# Editing a nanobody against the S1 domain of polyribonucleotide nucleotidyltransferase

The starting design was a 119-residue nanobody set against the S1 motif domain of polyribonucleotide nucleotidyltransferase from Rubrobacter xylanophilus. All structures and effects on binding here are a model's predictions, presumably sensible but never measured.

Target sequence: GDIYVGKVVKTTNFGAFVELTPGRDGLLHISRLAPGKQRVRRVEDVLNEGDVVKVRVLEIDKQNRISLEMV

Starting nanobody: EVQLVESGGGLVKPGGSLRLSCAASGFTFSYYGMAWFRQAPGKEREFVSKIINEHNTNYADSVKGRFTISRDNAKNSLYLQMNSLRAEDTAVYYCARRDSRSGGNSYIWGQGTLVTVSS

A model of the two together, with the target as the first chain:
């Protein structure tokens, strides 16, 4: 549930990788870009590489992969 | 047809304030990040601010603390509150929507609204 300010380092068709600390990225999935029931059709309609975003950590899995949602 | 129509520009003294508005039509406004850019005479168009939602805004360093971007998805409207205006803020201000279908850093632009900051 922690909130971080991160930088979008790469966009893909399924989401964006957001650098939380140097060398530590999380995945902001396309389904998590718009709080509520709004649908985002393309990641690049909302995000650019270089954008600074506030995100919440949803989980960290056994391989230390970080899942994020947009605040 | 996608349309972005800016308003609220004008002449203001240094230290003054203006509120710019952008009326959007022809697309589902809530699906897109929205931005303001500006272009001063003889200069390239430059980024001013971007909004995804109220918690996710970005500002050029030159305007941080003075400008506030906001949006009202119910009214299909984007706003820029400009406070503590300076002569260097003089420019045509453009409302912009991402145009990811065109690739790269493409945007759909409004016609612009002129802001002049002068004594």
């Amino acid at each position: 549930g922690d909130i971080y300010v991160g930088k979008v380092v790469k966009t893909t068709n399924f989401g964006a990788f957001v650098e939380l600390t140097p060398g530590r990225d999380g995945l902001l999935h396309i389904s998590r870009l718009a709080p509520g029931k709004q649908r985002v059709r393309r990641v690049e309609d909302v995000l650019n590489e270089g954008d600074v975003v506030k995100v919440r950590v949803l989980e960290i899995d056994k391989q230390n992969r970080i899942s994020l949602e947009m605040v | 047809e996608v349309q972005l129509v800016e308003s609220g520009g004008g002449l203001v003294k240094p230290g003054g304030s203006l509120r710019l508005s952008c009326a959007a039509s022809g697309f589902t406004f809530s699906y897109y990040g929205m931005a303001w850019f500006r272009q001063a005479p003889g200069k390239e168009r430059e980024f001013v601010s971007k909004i995804i939602n109220e918690h996710n805004t970005n500002y050029a360093d030159s305007v941080k603390g003075r400008f506030t971007i906001s949006r009202d998805n119910a009214k299909n409207s984007l706003y820029l509150q400009m406070n503590s205006l300076r002569a260097e803020d003089t420019a045509v201000y453009y409302c912009a929507r991402r145009d990811s279908r065109s690739g790269g850093n493409s945007y759909i632009w409004g016609q612009g609204t002129l802001v002049t900051v002068s004594s």

Numbering runs sequentially along each chain, without an antibody scheme. In CDR1, Gly33 made a backbone-to-backbone hydrogen bond with Asp45 in a target helix. In CDR2, Lys50 formed a salt bridge with target Asp51, Ile52 lay against target Val46 and Met70, and Asn53, Asn56 and Asn58 hydrogen-bonded to the target's backbone. CDR3 met the helix through Arg98 and Ser100.

Each round edited the best design so far, called the parent, and was compared with it.

## Round 1: asparagine at 54

Asparagine in place of Glu54 in CDR2 was predicted to be harmless, with no clear gain. Neither side chain held a steady contact with the target, which probably explains why removing the charge mattered little. Binder Ile52 picked up a contact with target Leu47, but the edit was not kept.

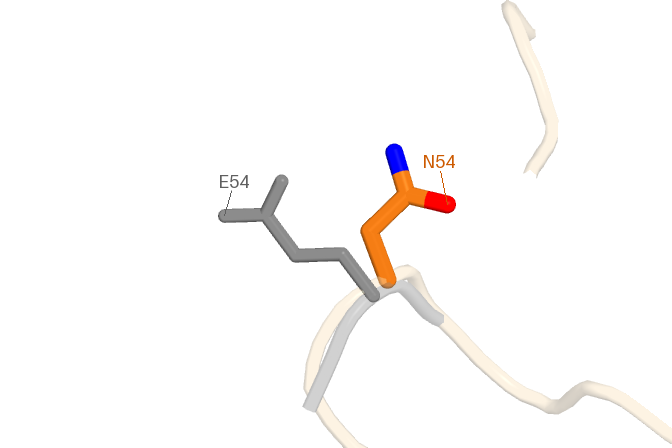
Asparagine (orange) in place of Glu54 (gray), with no target residue (blue in close-ups) near enough to draw. Here and below, any dashes link polar atoms that lie close in one sampled model; the description keeps to bonds found in a majority of the models.

## Round 2: serine at 101

With serine in place of Arg101 in CDR3, the design ranked about the same. The arginine had leaned on target Arg42, close to the positive charges of both that residue and target Arg41, whereas serine only grazed Arg42. Relief from repulsion may have offset the lost packing. The parent stayed.

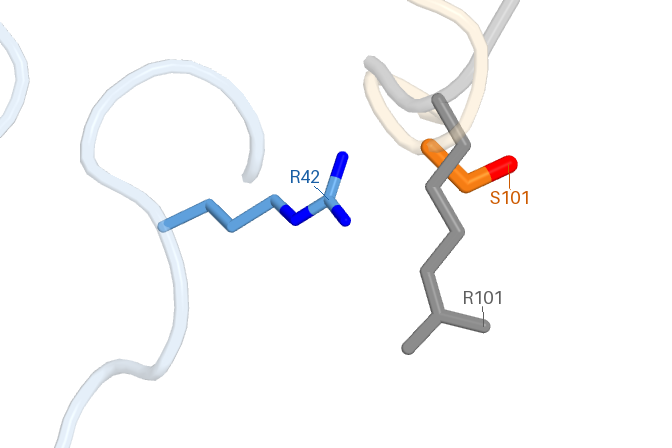
Serine in place of Arg101, beside target Arg42.

## Round 3: threonine at 31

Threonine in place of Tyr31 in CDR1 ranked better and gave the new parent. Tyrosine had rested on target Arg39 and Arg41, while threonine met Gln38 and Val40 of the same loop. A short, branched side chain may fit more snugly there, offering a methyl group to the valine. Elsewhere, binder Asn105 gained a hydrogen bond to target Asn48, and binder Asn58 lost its bond to target Val52.

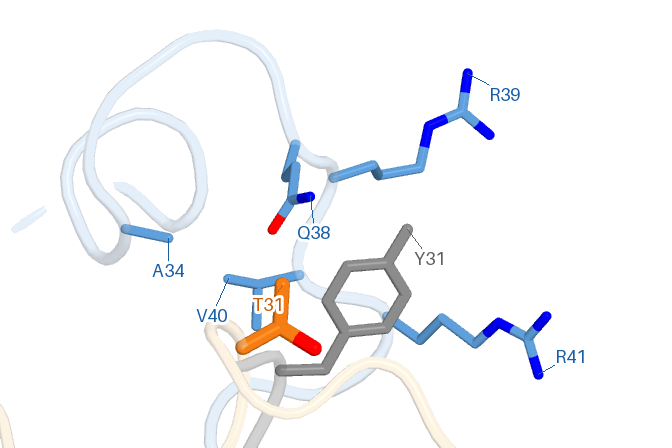
Threonine in place of Tyr31, with target Ala34 and Gln38 through Arg41.

## Round 4: tyrosine at 50, tryptophan at 56

Tyrosine in place of Lys50 and tryptophan in place of Asn56, both in CDR2, were predicted to be very harmful and were discarded. In the parent, Lys50 paired with target Asp51, and Asn56 hydrogen-bonded to the backbone of target Lys54 and Val71. Aromatic rings supply neither the charge nor the compact amide for those jobs. The variant could not be placed reliably on the target, and either edit could have been responsible.

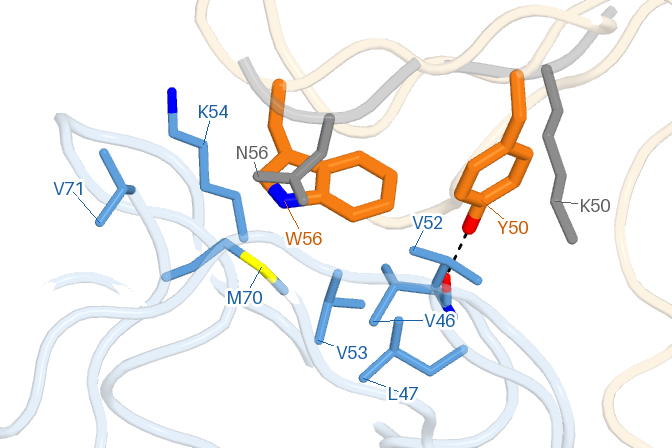
Tyrosine in place of Lys50 and tryptophan in place of Asn56, with target residues including Val46, Lys54 and Val71.

## Round 5: leucine at 30, histidines at 33 and 53

Leucine in place of Ser30, histidine in place of Gly33 and histidine in place of Asn53 ranked far worse, so the parent stood. The original residues had hydrogen-bonded to target Gln38, Asp45 and Val71, respectively. Three larger side chains may have crowded CDR1 and CDR2, but no trustworthy pose emerged to show this.

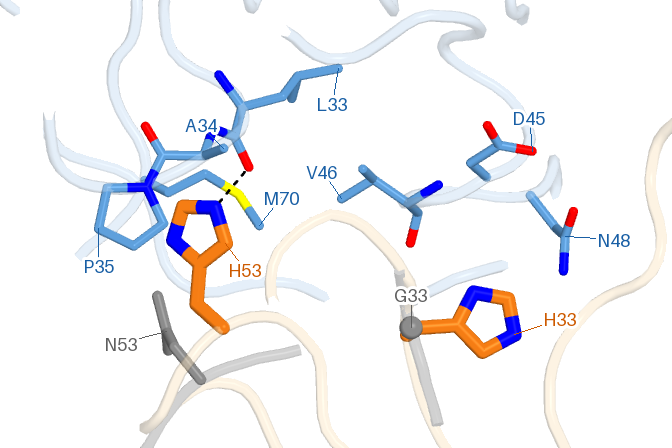
Histidines in place of Gly33 and Asn53, with target residues including Pro35, Asp45 and Val46.

## Round 6: phenylalanine at 53

Phenylalanine in place of Asn53 in CDR2 was predicted to be harmful and was dropped. It traded a hydrogen bond to the backbone of target Val71 for a nonpolar patch of target Leu33, Ala34, Pro35, Val40 and Val46. Meanwhile, binder Thr31 lost target Val40, and binder Ile52 lost target Val46 and Met70. The ring seems to have won its contacts at its neighbours' expense.

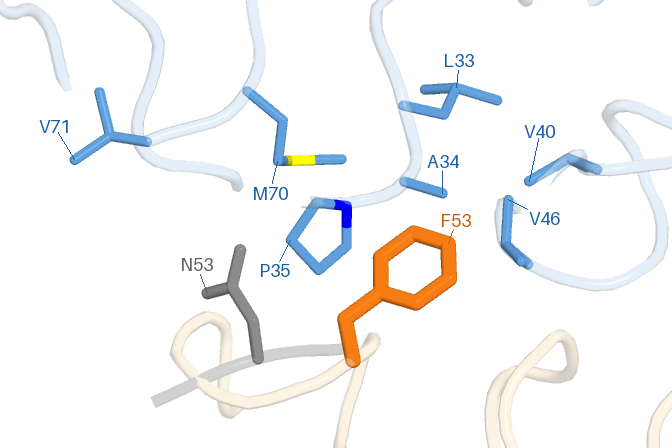
Phenylalanine in place of Asn53, with target residues including Leu33, Pro35, Val40 and Val46.

## Round 7: leucine at 104

Leucine in place of Gly104 in CDR3 left the ranking essentially unchanged and was not adopted. Glycine had only brushed target Asn48, and leucine made fuller contact with it. A hydrocarbon side chain probably gains little from covering a polar amide.

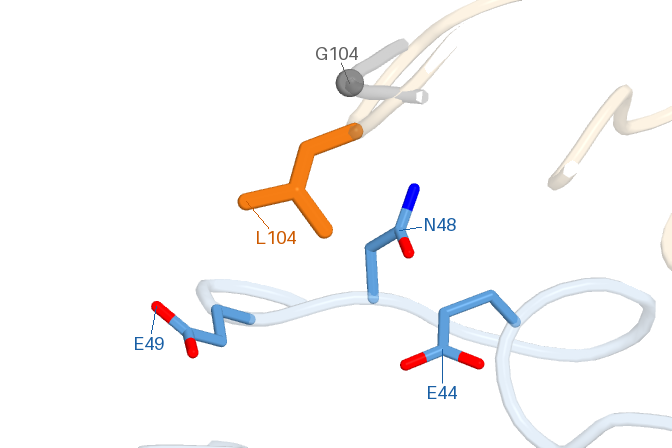
Leucine in place of Gly104, near target Glu44, Asn48 and Glu49.

## Round 8: tyrosine at 31, glutamate at 55, proline at 100

Together, tyrosine in place of Thr31, glutamate in place of His55 and proline in place of Ser100 ranked far worse, and the set was rejected. Tyrosine touched target Arg41 instead of Gln38 and Val40, undoing the edit of round 3. Proline stayed against target Glu44 but, lacking a donor, lost serine's hydrogen bond to target Asp45. These changes plausibly outweighed the salt bridge that glutamate formed with target Lys54.

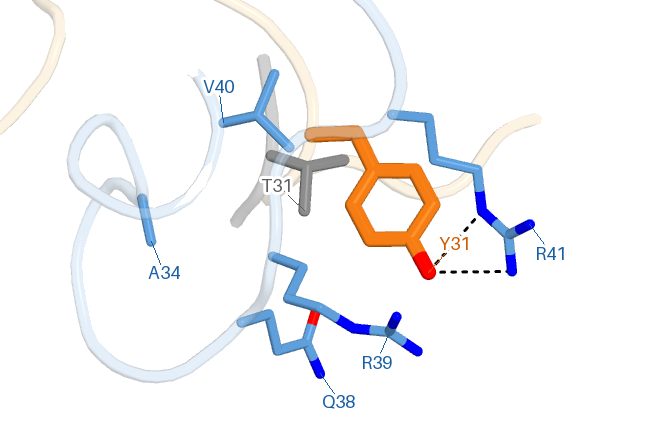
Tyrosine in place of Thr31, with target Ala34 and Gln38 through Arg41.

## Round 9: valine at 56

On its own, valine in place of Asn56 in CDR2 was predicted to be very harmful. The asparagine had bonded to the backbone of target Lys54 and Val71 while touching target Lys54 and Met70. Valine is similar in size, but its side chain cannot form hydrogen bonds. The variant had no dependable pose, suggesting that the amide anchored this loop. Asn56 stayed.

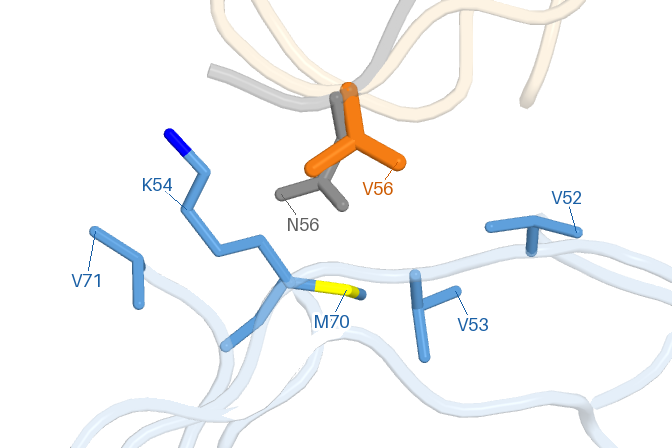
Valine in place of Asn56, with target Val52 through Lys54, Met70 and Val71.

## Round 10: alanine at 33, glutamate at 55

Alanine in place of Gly33 and glutamate in place of His55 were predicted to be helpful, and both were carried forward. In CDR1, alanine kept the backbone bond to target Asp45 and added packing against target Val46. In CDR2, glutamate kept the contact with target Val71 and added a salt bridge to target Lys54.

Binder Lys50 and Asn58 also regained hydrogen bonds seen at the start, while binder Asn105 lost its bond to target Asn48. Each edit added a contact without giving up its old one, though neither was tested alone.

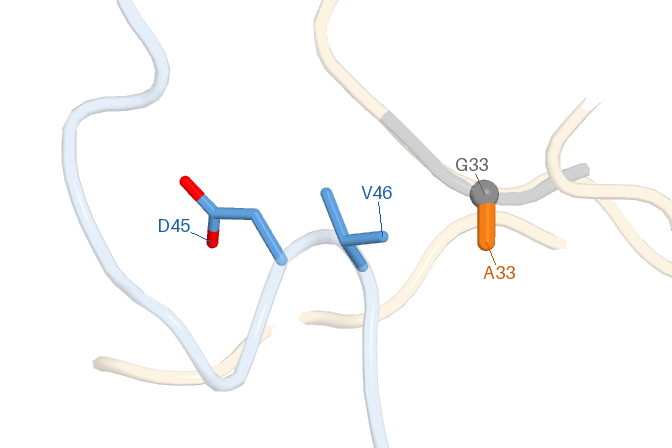
Alanine in place of Gly33, beside target Asp45 and Val46.

## Round 11: leucines at 33 and 53

The design with leucine in place of both Ala33 and Asn53 ranked far worse and was set aside. At 33, leucine reached only the partners alanine already had. At 53, it exchanged the bond to target Val71 for packing against target Leu33, Pro35, Val46 and Met70. Binder Lys50 lost its hydrogen bonds and Glu55 its salt bridge, so the extra bulk may have shifted CDR2.

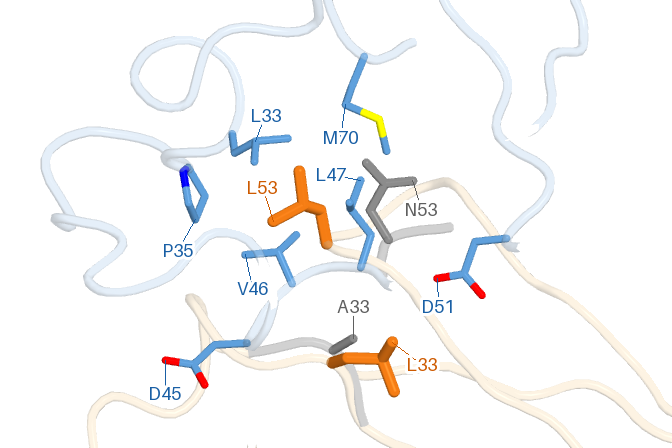
Leucines in place of Ala33 and Asn53, with target residues including Pro35, Asp45, Val46 and Met70.

## Round 12: aspartate at 31, tryptophan at 50

Aspartate in place of Thr31, combined with tryptophan in place of Lys50, was predicted to be very harmful. Aspartate merely skimmed the target where threonine had nestled against target Gln38 and Val40. Tryptophan lay against target Asp51 without lysine's salt bridge or its hydrogen bonds to target Val46 and Asn48. Binder Arg98 took over the pairing with Asp51, apparently without making up the losses. Neither edit was kept.

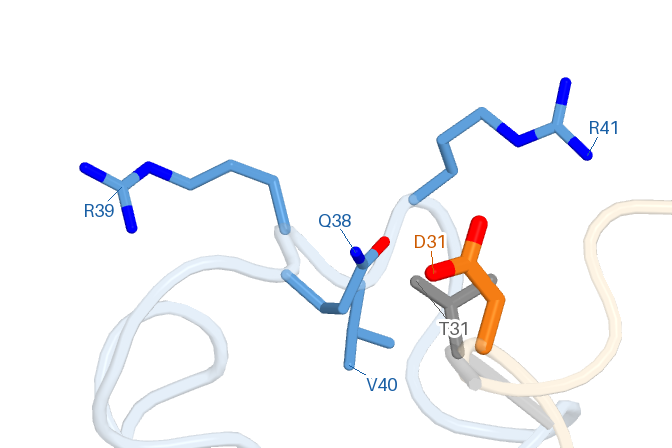
Aspartate in place of Thr31, with target Gln38 through Arg41.

## Round 13: tyrosine at 31, isoleucine at 32

Tyrosine in place of Thr31 and isoleucine in place of Tyr32 ranked worse, leaving the parent as it was. The new tyrosine touched target Ala34 and Gln38 but missed Val40, while isoleucine preserved the contact with target Asp45. Round 3 makes position 31 the likelier cause, although isoleucine may have contributed.

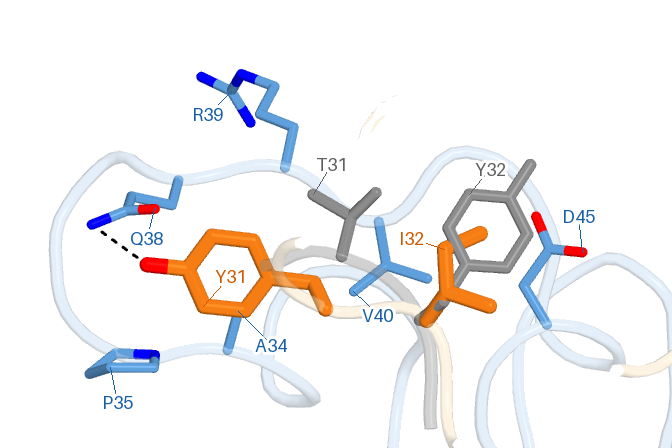
Tyrosine in place of Thr31 and isoleucine in place of Tyr32, with target residues including Ala34, Gln38, Val40 and Asp45.

## Round 14: tryptophan at 56, tyrosine at 58, histidine at 98

Tryptophan in place of Asn56, tyrosine in place of Asn58 and histidine in place of Arg98 ranked far worse and went no further. The asparagines had bonded to the target's backbone at Val52, Lys54 and Val71, and the arginine to target Glu44 and Asn48. The new pose was too uncertain to interpret, but round 9 suggests that losing Asn56 could have been enough.

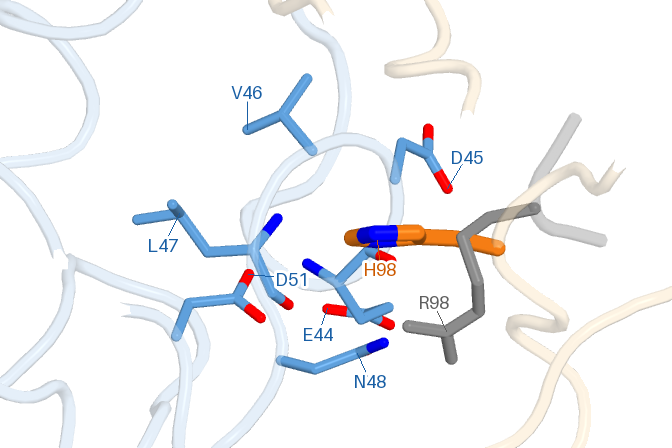
Histidine in place of Arg98, with target Glu44 through Asn48 and Asp51.

## Round 15: glutamate at 30

Glutamate in place of Ser30 in CDR1 was predicted to be harmless but no real help, so the parent remained. Serine had scarcely reached target Gln38, whereas glutamate packed and hydrogen-bonded with both target Gly36 and Gln38. These richer contacts do not explain the flat result.

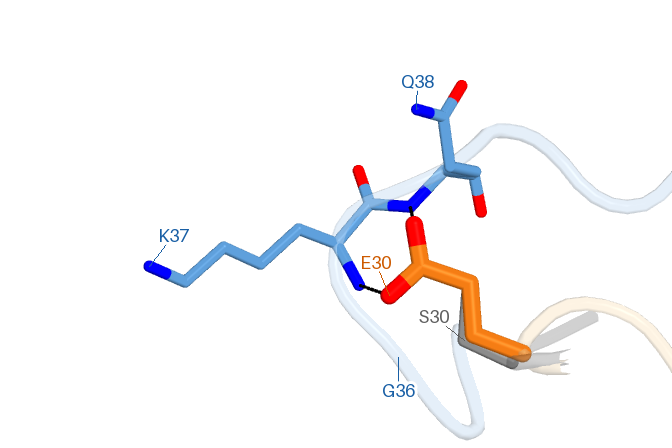
Glutamate in place of Ser30, with target Gly36, Lys37 and Gln38.

## Round 16: glutamate at 30, histidine at 32, isoleucine at 34

With glutamate in place of Ser30, histidine in place of Tyr32 and isoleucine in place of Met34, the design ranked better, and all three CDR1 edits were kept. Glutamate now rested against target Lys37, a complementary charge, though no salt bridge appeared. Histidine retained tyrosine's contact with target Asp45, and position 34 had no stable target contact before or after. Binder Ser100 gained packing and a backbone hydrogen bond with target Arg42, while Arg98 lost its bond to target Glu44.

Since glutamate alone had made little difference, the gain presumably needed at least one of the other edits, perhaps through a small adjustment of the loops.

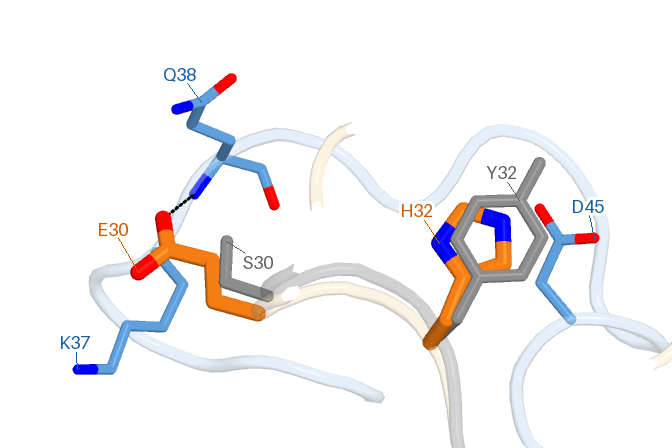
Glutamate in place of Ser30 and histidine in place of Tyr32, with target Lys37, Gln38 and Asp45.

## The resulting design

The design from round 16 was the best overall and ranked far better than the start, with a confidently predicted interface. It carried Glu30, Thr31, His32, Ala33, Ile34 and Glu55.

Final nanobody: EVQLVESGGGLVKPGGSLRLSCAASGFTFETHAIAWFRQAPGKEREFVSKIINEENTNYADSVKGRFTISRDNAKNSLYLQMNSLRAEDTAVYYCARRDSRSGGNSYIWGQGTLVTVSS

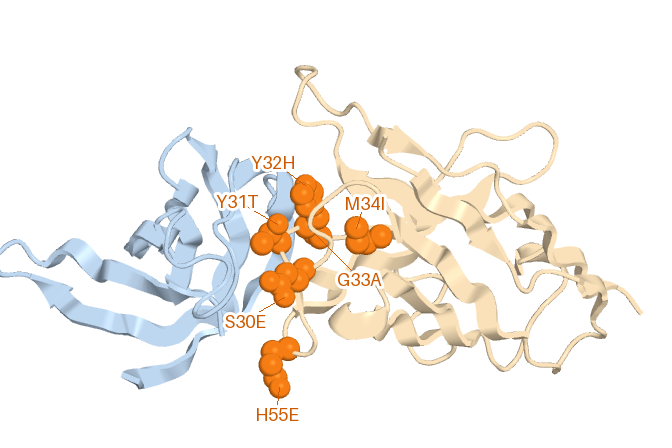
The final complex, with the target pale blue, the binder pale orange and the side chains that differ from the start as orange spheres.

## What this target wants from a binder

In CDR2, the predictions favor polar side chains around a nonpolar Ile52, which covers target Val46 and Met70. Asparagines at 53, 56 and 58 bond to the target's backbone, with single edits supporting Asn53 and especially Asn56. Binder Lys50 and Glu55 complement target Asp51 and Lys54, though both positions were only edited alongside others.

In CDR1, they favor small side chains: threonine at 31 against target Gln38 and Val40, and alanine at 33 against target Val46, with its backbone bonded to target Asp45. In CDR3, the favored design offers hydrogen-bond donors, Ser100 to target Asp45 and Arg98 and Tyr107 to target Asn48.

The predictions argue against tyrosine at 31, large hydrophobic residues at 53 and loss of the amide at 56. Less directly, they also disfavor bulk at 33, aromatic rings at 50 and proline at 100. Extra contacts alone did not ensure a better ranking, and the designs that advanced all kept the backbone hydrogen bonds made at binder positions 33, 53 and 56.